Interviewer: A methionine stands out among the charged side chains at this site on the target, an RbsD/FucU family protein from Kallipyga. Its sequence, possibly a single domain, is: MLRGIPSTISSDLLKAMADMGHGDLIVVADHFYPPYSKSPNARSIQAKGMNCATLIGDMLKLFPLDADFSEYPVLCMVPDGSGKEALMDQTAAQDVIEKVIENGYSESSIGAIERSKFYDLAAQAFATVCTSEQEPYGCFILKKGVN

The starting design, a 94-residue minibinder, is: SKAFEKALEKFFKALAKGDKRFLRYLQRRFKRFLAAAAKGAKKRGFSEKEEILFRMRELYEVMDHWAKRKFPGYYKRFLREFKKFEKDVLKLVQ

A model of the two together, with the target as the first chain:
Amino acid sequence: MLRGIPSTISSDLLKAMADMGHGDLIVVADHFYPPYSKSPNARSIQAKGMNCATLIGDMLKLFPLDADFSEYPVLCMVPDGSGKEALMDQTAAQDVIEKVIENGYSESSIGAIERSKFYDLAAQAFATVCTSEQEPYGCFILKKGVN
Amino acid sequence: SKAFEKALEKFFKALAKGDKRFLRYLQRRFKRFLAAAAKGAKKRGFSEKEEILFRMRELYEVMDHWAKRKFPGYYKRFLREFKKFEKDVLKLVQ
């Protein structure tokens, strides 16, 4: 156990976040997410026993979001045909949004992405973190910024 | 901060216009968000005045999107009552 590192952050996740470059993507996914078929080139990291908001909140203590160079450094999955308004009905997304705001980012850093387009973008992910999140559409993409 | 909370409660009550169930919804939904915004403002090193303005701006952004889409029958009232709330908040930071 390292001092200053949240206990929710595994050694594999810590290494992945450190190895990621500016603009690299990491998926934080619900327990239904198929990491090998949707992100075949990504490291697959298990975070069993955690929901997405708890993990993302702790990740953001270490992981800078690309708020200066990207429109939406945080993308939240929504059903196809939906927009950002769908997030109001998604408890997991609302909890993640609160963590993003708590870490000093604006609500404008949050975007919605339709499930089908989420998978297209996730194919480019550096790593996928599979959580125990049970809510449908409880999947997120974070884009790493600069320190 | 007591003055901001008083202005916020006045705004929620005016928006709800006697609908106690809707008032409780507004209080539950948005006070949690505003607490998160206050923590974020402190992390950014904002002064008390800057924090108050930041919380108000973030509340507008989330409520404008939500009211327009989820509560369209309240949207015009939201805009009117938010302007009154904004005036109250701006007096706190002068």

How does the binder meet that methionine?

Designer: The target's Met88 lies against Trp66 on the binder's third helix, while the second helix runs along the target's Glu98, Ile101 and Glu102. These complexes are models, and every binding outcome drawn from them is a prediction, not a measurement. Each mutant is compared with the reference, the best design so far, which is initially the starting one.

Interviewer: Ala36, on the binder's second helix, rests against the target's Glu98, Ile101 and Glu102. What does Ala36Met do?

Designer: The modelled interface deteriorates. The mutant has no reliable docked arrangement, so its contacts are unknown. Alanine's methyl group probably suits a tight space that cannot take methionine's longer chain.

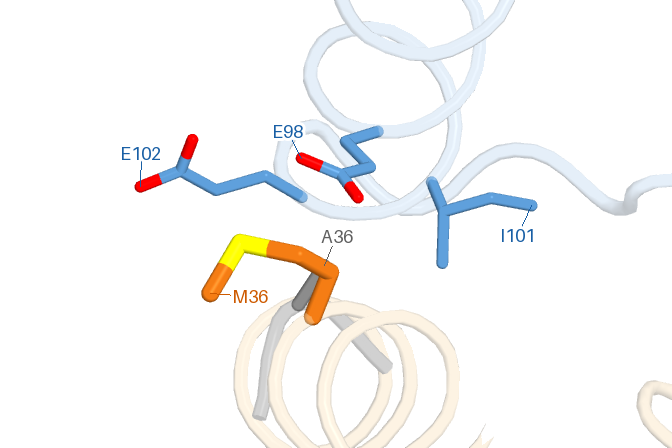
Ala36Met beside target Glu98, Ile101 and Glu102, with the old side chain gray, the new one orange and target residues blue. These views use one predicted model apiece and draw its polar contacts as dashes; the text goes by what most predictions agree on, which may be fewer bonds.

Interviewer: On the third helix, Glu58 hydrogen-bonds to the target's Ser106 and to the backbone of Glu107. What about Glu58Tyr?

Designer: It is computed to be unfavorable, and the binder's placement becomes uncertain. A large, rigid ring may be hard to accommodate where the flexible glutamate meets the target's loop.

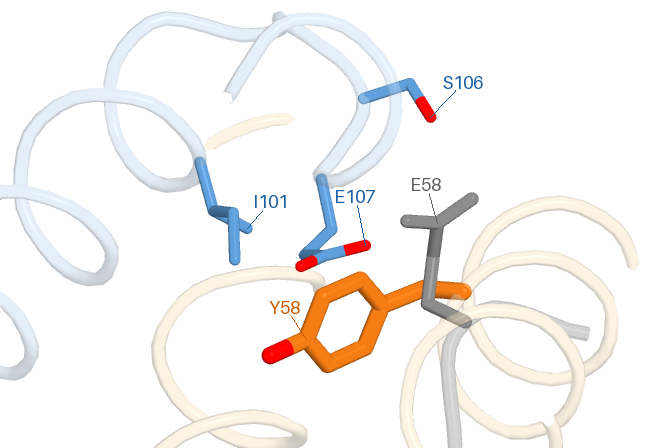
Glu58Tyr with target Ile101, Ser106 and Glu107.

Interviewer: The binder's Glu61 only grazes the target's Glu107. How does Glu61Asp fare?

Designer: The modelled interface deteriorates here too, with no dependable binding geometry. So faint a contact doesn't explain that, though aspartate is generally a poorer helix former than glutamate.

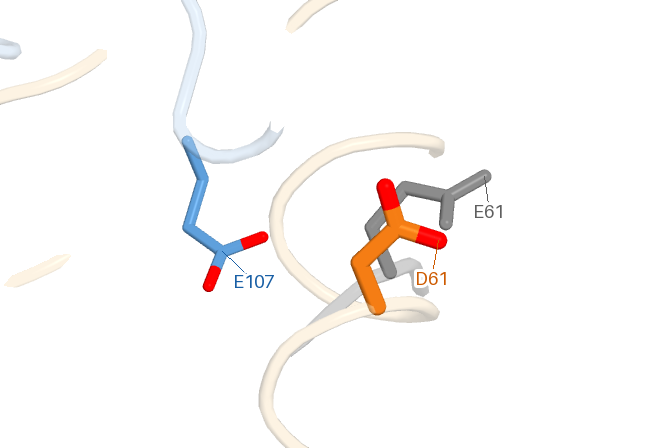
Glu61Asp with target Glu107.

Interviewer: And the same shortening as Glu58Asp, where the glutamate bonds to Ser106 and the Glu107 backbone?

Designer: That mutation is computed to be unfavorable, and no convincing complex emerges. Aspartate holds its charge closer to the helix, perhaps too far back to find good partners.

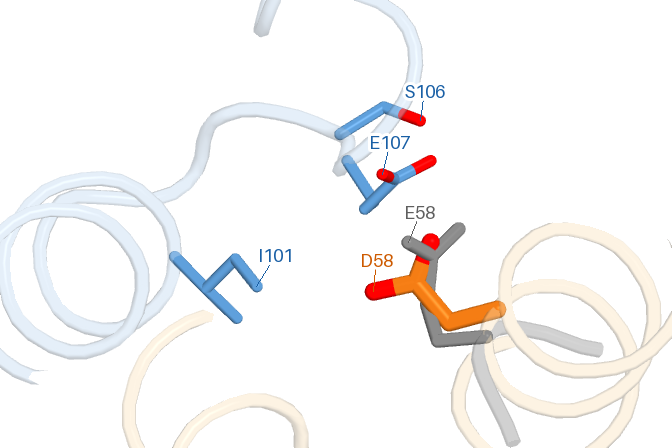
Glu58Asp with target Ile101, Ser106 and Glu107.

Interviewer: Phe54, also on the third helix, just brushes the target's Tyr105. What happens with Phe54Gly?

Designer: The modelled interface deteriorates, and the binder finds no settled position. That marginal contact says little about why. Glycine removes a large hydrophobic group and makes a helix more flexible, so the binder's own structure may suffer.

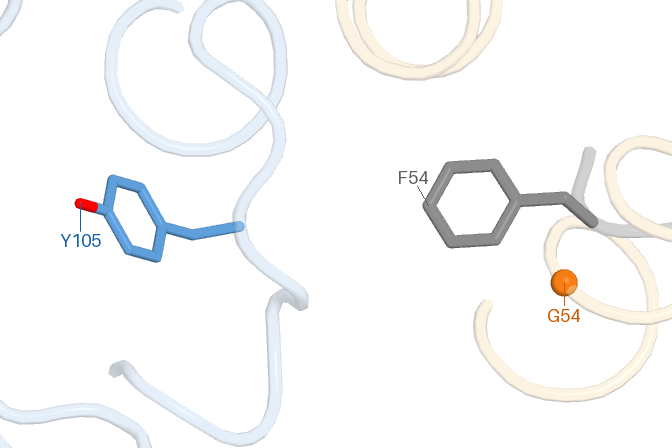
Phe54Gly with target Tyr105.

Interviewer: On the second helix, Phe33 leans on the target's Glu107. What comes of Phe33Ile?

Designer: The modelled interface improves greatly, and this mutant becomes the reference. Ile33 lies against Glu98 instead. Elsewhere, the binder's Gly40 gains a backbone-to-backbone hydrogen bond with Glu102, its Arg44 bonds to the backbone of Gly104, and its Phe54 reaches Ile101. My inference is that replacing the ring with a smaller aliphatic group lets both helices settle more snugly on the target.

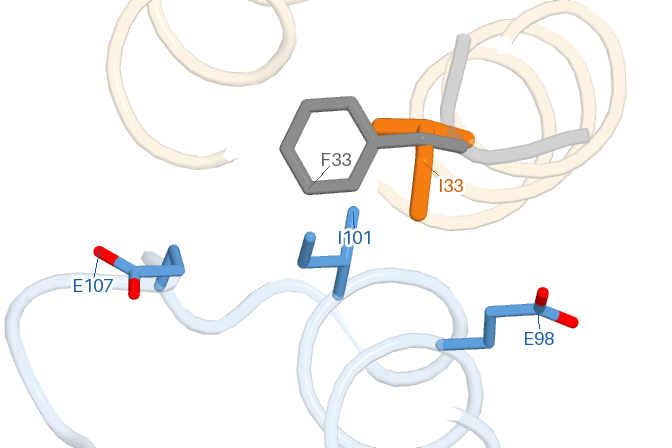
Phe33Ile with target Glu98, Ile101 and Glu107.

Interviewer: The binder's Trp66 is in contact with Met88. What does Trp66Tyr give?

Designer: It is computed to be unfavorable. Tyrosine still touches Met88, but the binder's neighboring His65 loses its hydrogen bond to the target's Glu85. The broader tryptophan ring may cover the methionine better and steady this part of the helix.

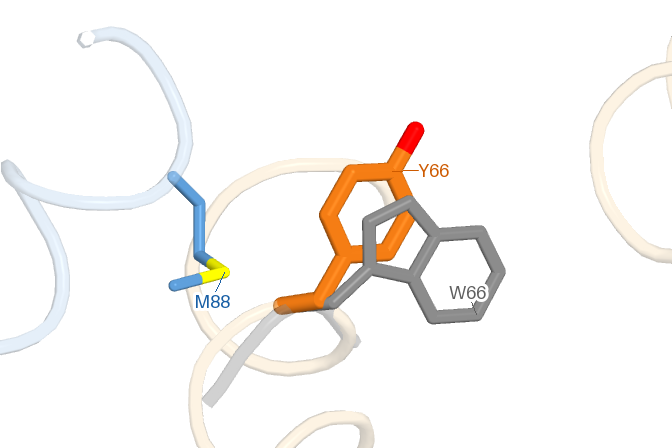
Trp66Tyr with target Met88.

Interviewer: In the reference, Arg69 on the third helix stretches across the target's Glu85, Ala86, Met88 and Asp89, forming a salt bridge with Asp89. What about Arg69His?

Designer: The modelled interface deteriorates sharply. Histidine touches only Glu85, the bond from His65 to Glu85 disappears, and Trp66 leaves Met88. Ile33 picks up a contact with Ile101, which evidently doesn't compensate. Shorter and mostly uncharged, histidine probably cannot replace arginine's reach or its pairing with an acid.

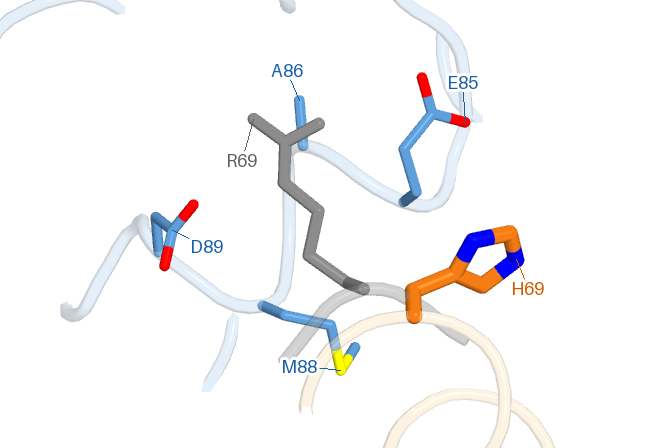
Arg69His with target Glu85, Ala86, Met88 and Asp89.

Interviewer: Gly40, on the second helix, has that backbone hydrogen bond to the target's Glu102. How does Gly40Val turn out?

Designer: It is computed to be strongly unfavorable, leaving no trustworthy docking. Glycine has no side chain, so the two backbones can come very close. Branched valine would likely wedge them apart.

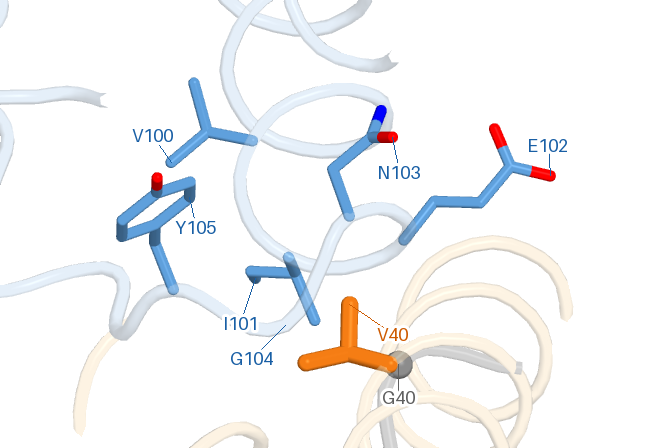
Gly40Val laid onto the reference's pose, with the target stretch from Val100 to Tyr105.

Interviewer: His65, on the third helix, sits against the target's Lys84 and hydrogen-bonds to Glu85. What is the effect of His65Leu?

Designer: The modelled interface improves, and the mutation joins Phe33Ile in the reference. Leucine cannot make that hydrogen bond, but it nestles against Lys84, Glu85 and Met88. Lysine and glutamate have hydrocarbon stems beneath their charged tips, and together with methionine these plausibly form a surface better suited to a nonpolar partner.

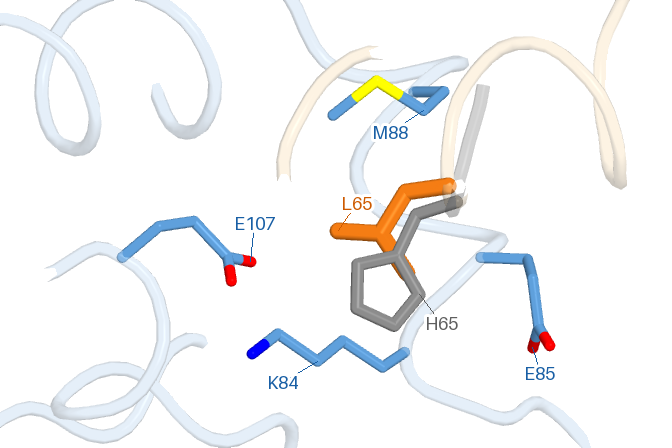
His65Leu with target Lys84, Glu85, Met88 and Glu107.

Interviewer: The binder's Arg57 makes only glancing contact with the target's Ser106. And Arg57Lys?

Designer: The modelled interface is essentially unchanged, so the reference keeps arginine. Lysine does form a hydrogen bond with Ser106, but such a bond may be worth little where water can satisfy the same groups.

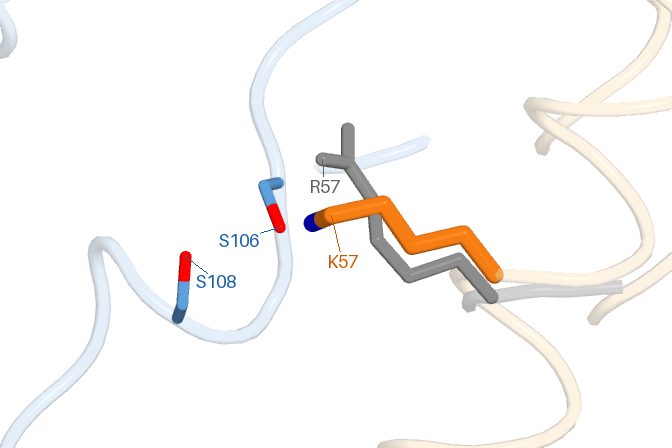
Arg57Lys with target Ser106 and Ser108.

Interviewer: Arg69 still spans Glu85, Ala86, Met88 and Asp89, salt bridge included. What does Arg69Pro do?

Designer: It is computed to be highly unfavorable. Proline retains contact with Glu85 alone, and the binder's Leu65 and Lys68 both come away from that residue, although Phe54 now touches Gly104. Like histidine, proline lacks arginine's length and dependable positive charge. It also has no backbone NH, so it may distort the helix.

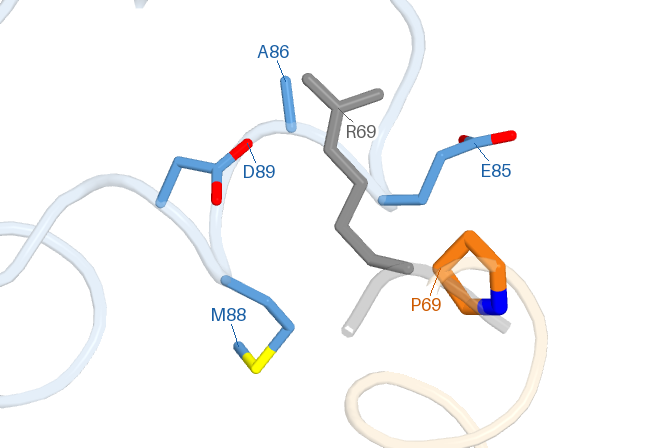
Arg69Pro with target Glu85, Ala86, Met88 and Asp89.

Interviewer: Lys39, on the second helix, lies along the target's Glu102 and forms a salt bridge with it. What about Lys39Ala?

Designer: That is computed to be roughly neutral, and the reference stands. Alanine scarcely reaches Glu102, so the salt bridge seems dispensable. Alanine's strong preference for helices might also offset the loss.

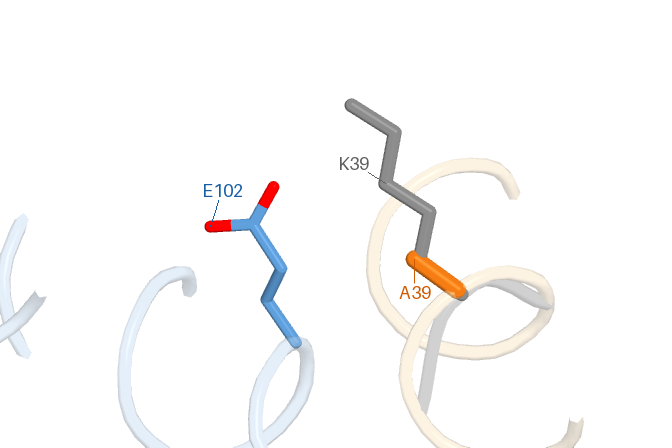
Lys39Ala with target Glu102.

Interviewer: The binder's Ile33 rests on the target's Glu98. How does Ile33Leu compare?

Designer: The modelled interface holds about level, and isoleucine stays. Leucine only skims Glu98 and Ile101, and the binder's Ala36 loses its contact with Ile101. Since the two isomers perform alike, the earlier gain probably owes more to shedding the phenyl ring than to isoleucine's exact shape.

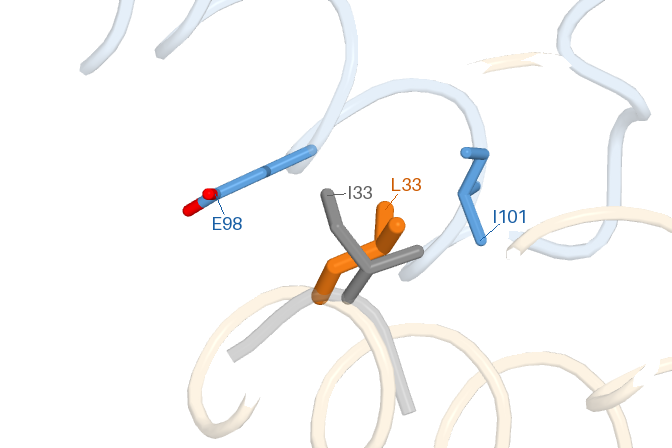
Ile33Leu with target Glu98 and Ile101.

Interviewer: In the current reference, Glu58 touches the target's Ile101 and Ser106, with hydrogen bonds to Ser106 and the Glu107 backbone. What happens with Glu58Ser?

Designer: It is computed to make little difference, so glutamate is retained. Serine keeps the Ile101 contact but loses those hydrogen bonds. Meanwhile the binder's Arg44 gives up its bond to the Gly104 backbone, bonds to the Asn103 backbone and to Tyr105, and lies against that tyrosine. Glutamate's bonds therefore appear replaceable, perhaps because Arg44 compensates.

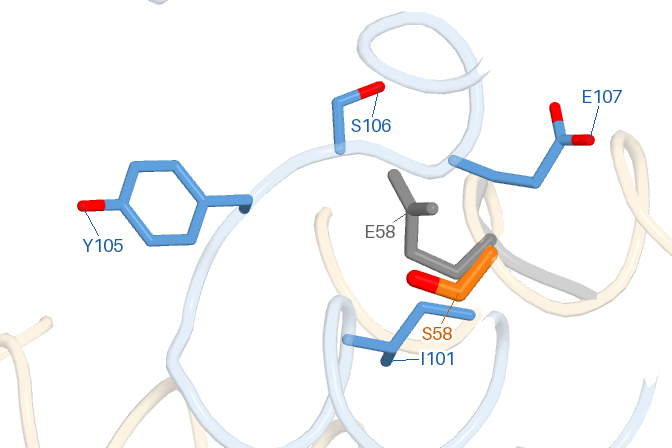
Glu58Ser with target Ile101, Tyr105, Ser106 and Glu107.

Interviewer: And Glu58Asp on this reference, replacing those same contacts with Ile101, Ser106 and Glu107?

Designer: The modelled interface deteriorates severely, and again the binder cannot be placed with confidence. Serine is tolerated, so shortness alone is not the explanation. Aspartate may strand a negative charge near hydrophobic Ile101 and acidic Glu107, whereas glutamate can reach hydrogen-bond partners and serine has no charge to satisfy.

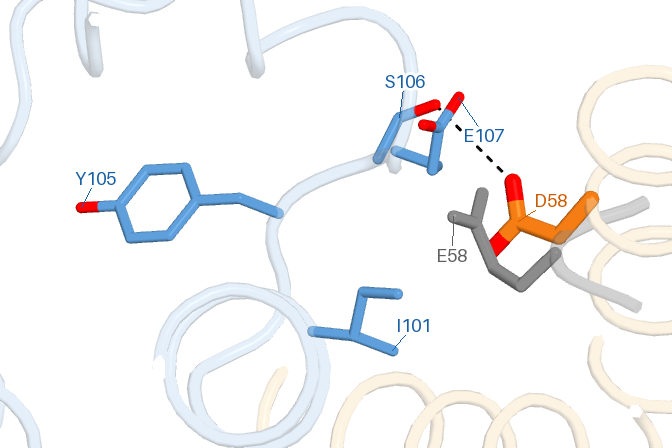
Glu58Asp with target Ile101, Tyr105, Ser106 and Glu107.

Interviewer: Which design comes out best overall?

Designer: The one carrying Phe33Ile and His65Leu. Its modelled interface improves greatly on the starting design's and is predicted with confidence, though real binding remains unknown. Its sequence is: SKAFEKALEKFFKALAKGDKRFLRYLQRRFKRILAAAAKGAKKRGFSEKEEILFRMRELYEVMDLWAKRKFPGYYKRFLREFKKFEKDVLKLVQ

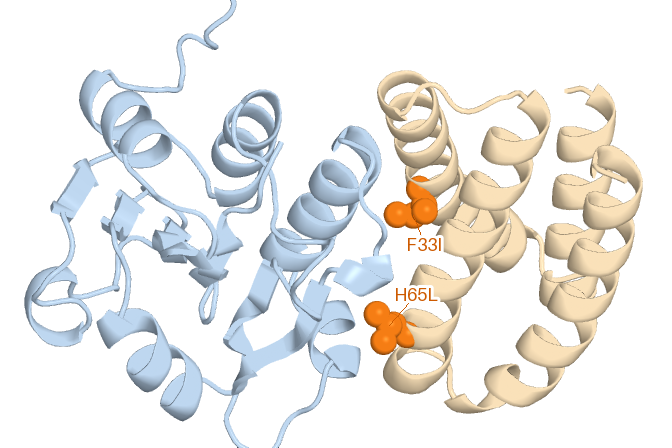
The whole final complex, with the target pale blue, the binder pale orange and the side chains that differ from the start as orange spheres.

Interviewer: What does this target want from a binder?

Designer: Along the target's Glu98, Ile101 and Glu102, the predictions favor a close-fitting helix, with isoleucine or leucine at binder position 33, alanine at 36 and glycine at 40. Bulkier replacements at those positions fare worse.

Around the target's Met88, they favor leucine at 65, tryptophan at 66 and arginine at 69, which reaches Asp89. The binder's Arg32 and Lys70 also pair with target acids, though no mutant tests them. Salt bridges differ in value, since Lys39 can become alanine at little predicted cost.

Near the target's Ser106, the predictions accept glutamate or serine at binder position 58 and either arginine or lysine at 57, and they favor keeping Phe54 and Glu61. The choices they warn against are glycine at 54, tyrosine at 58 or 66, aspartate at 58 or 61, and histidine or proline at 69.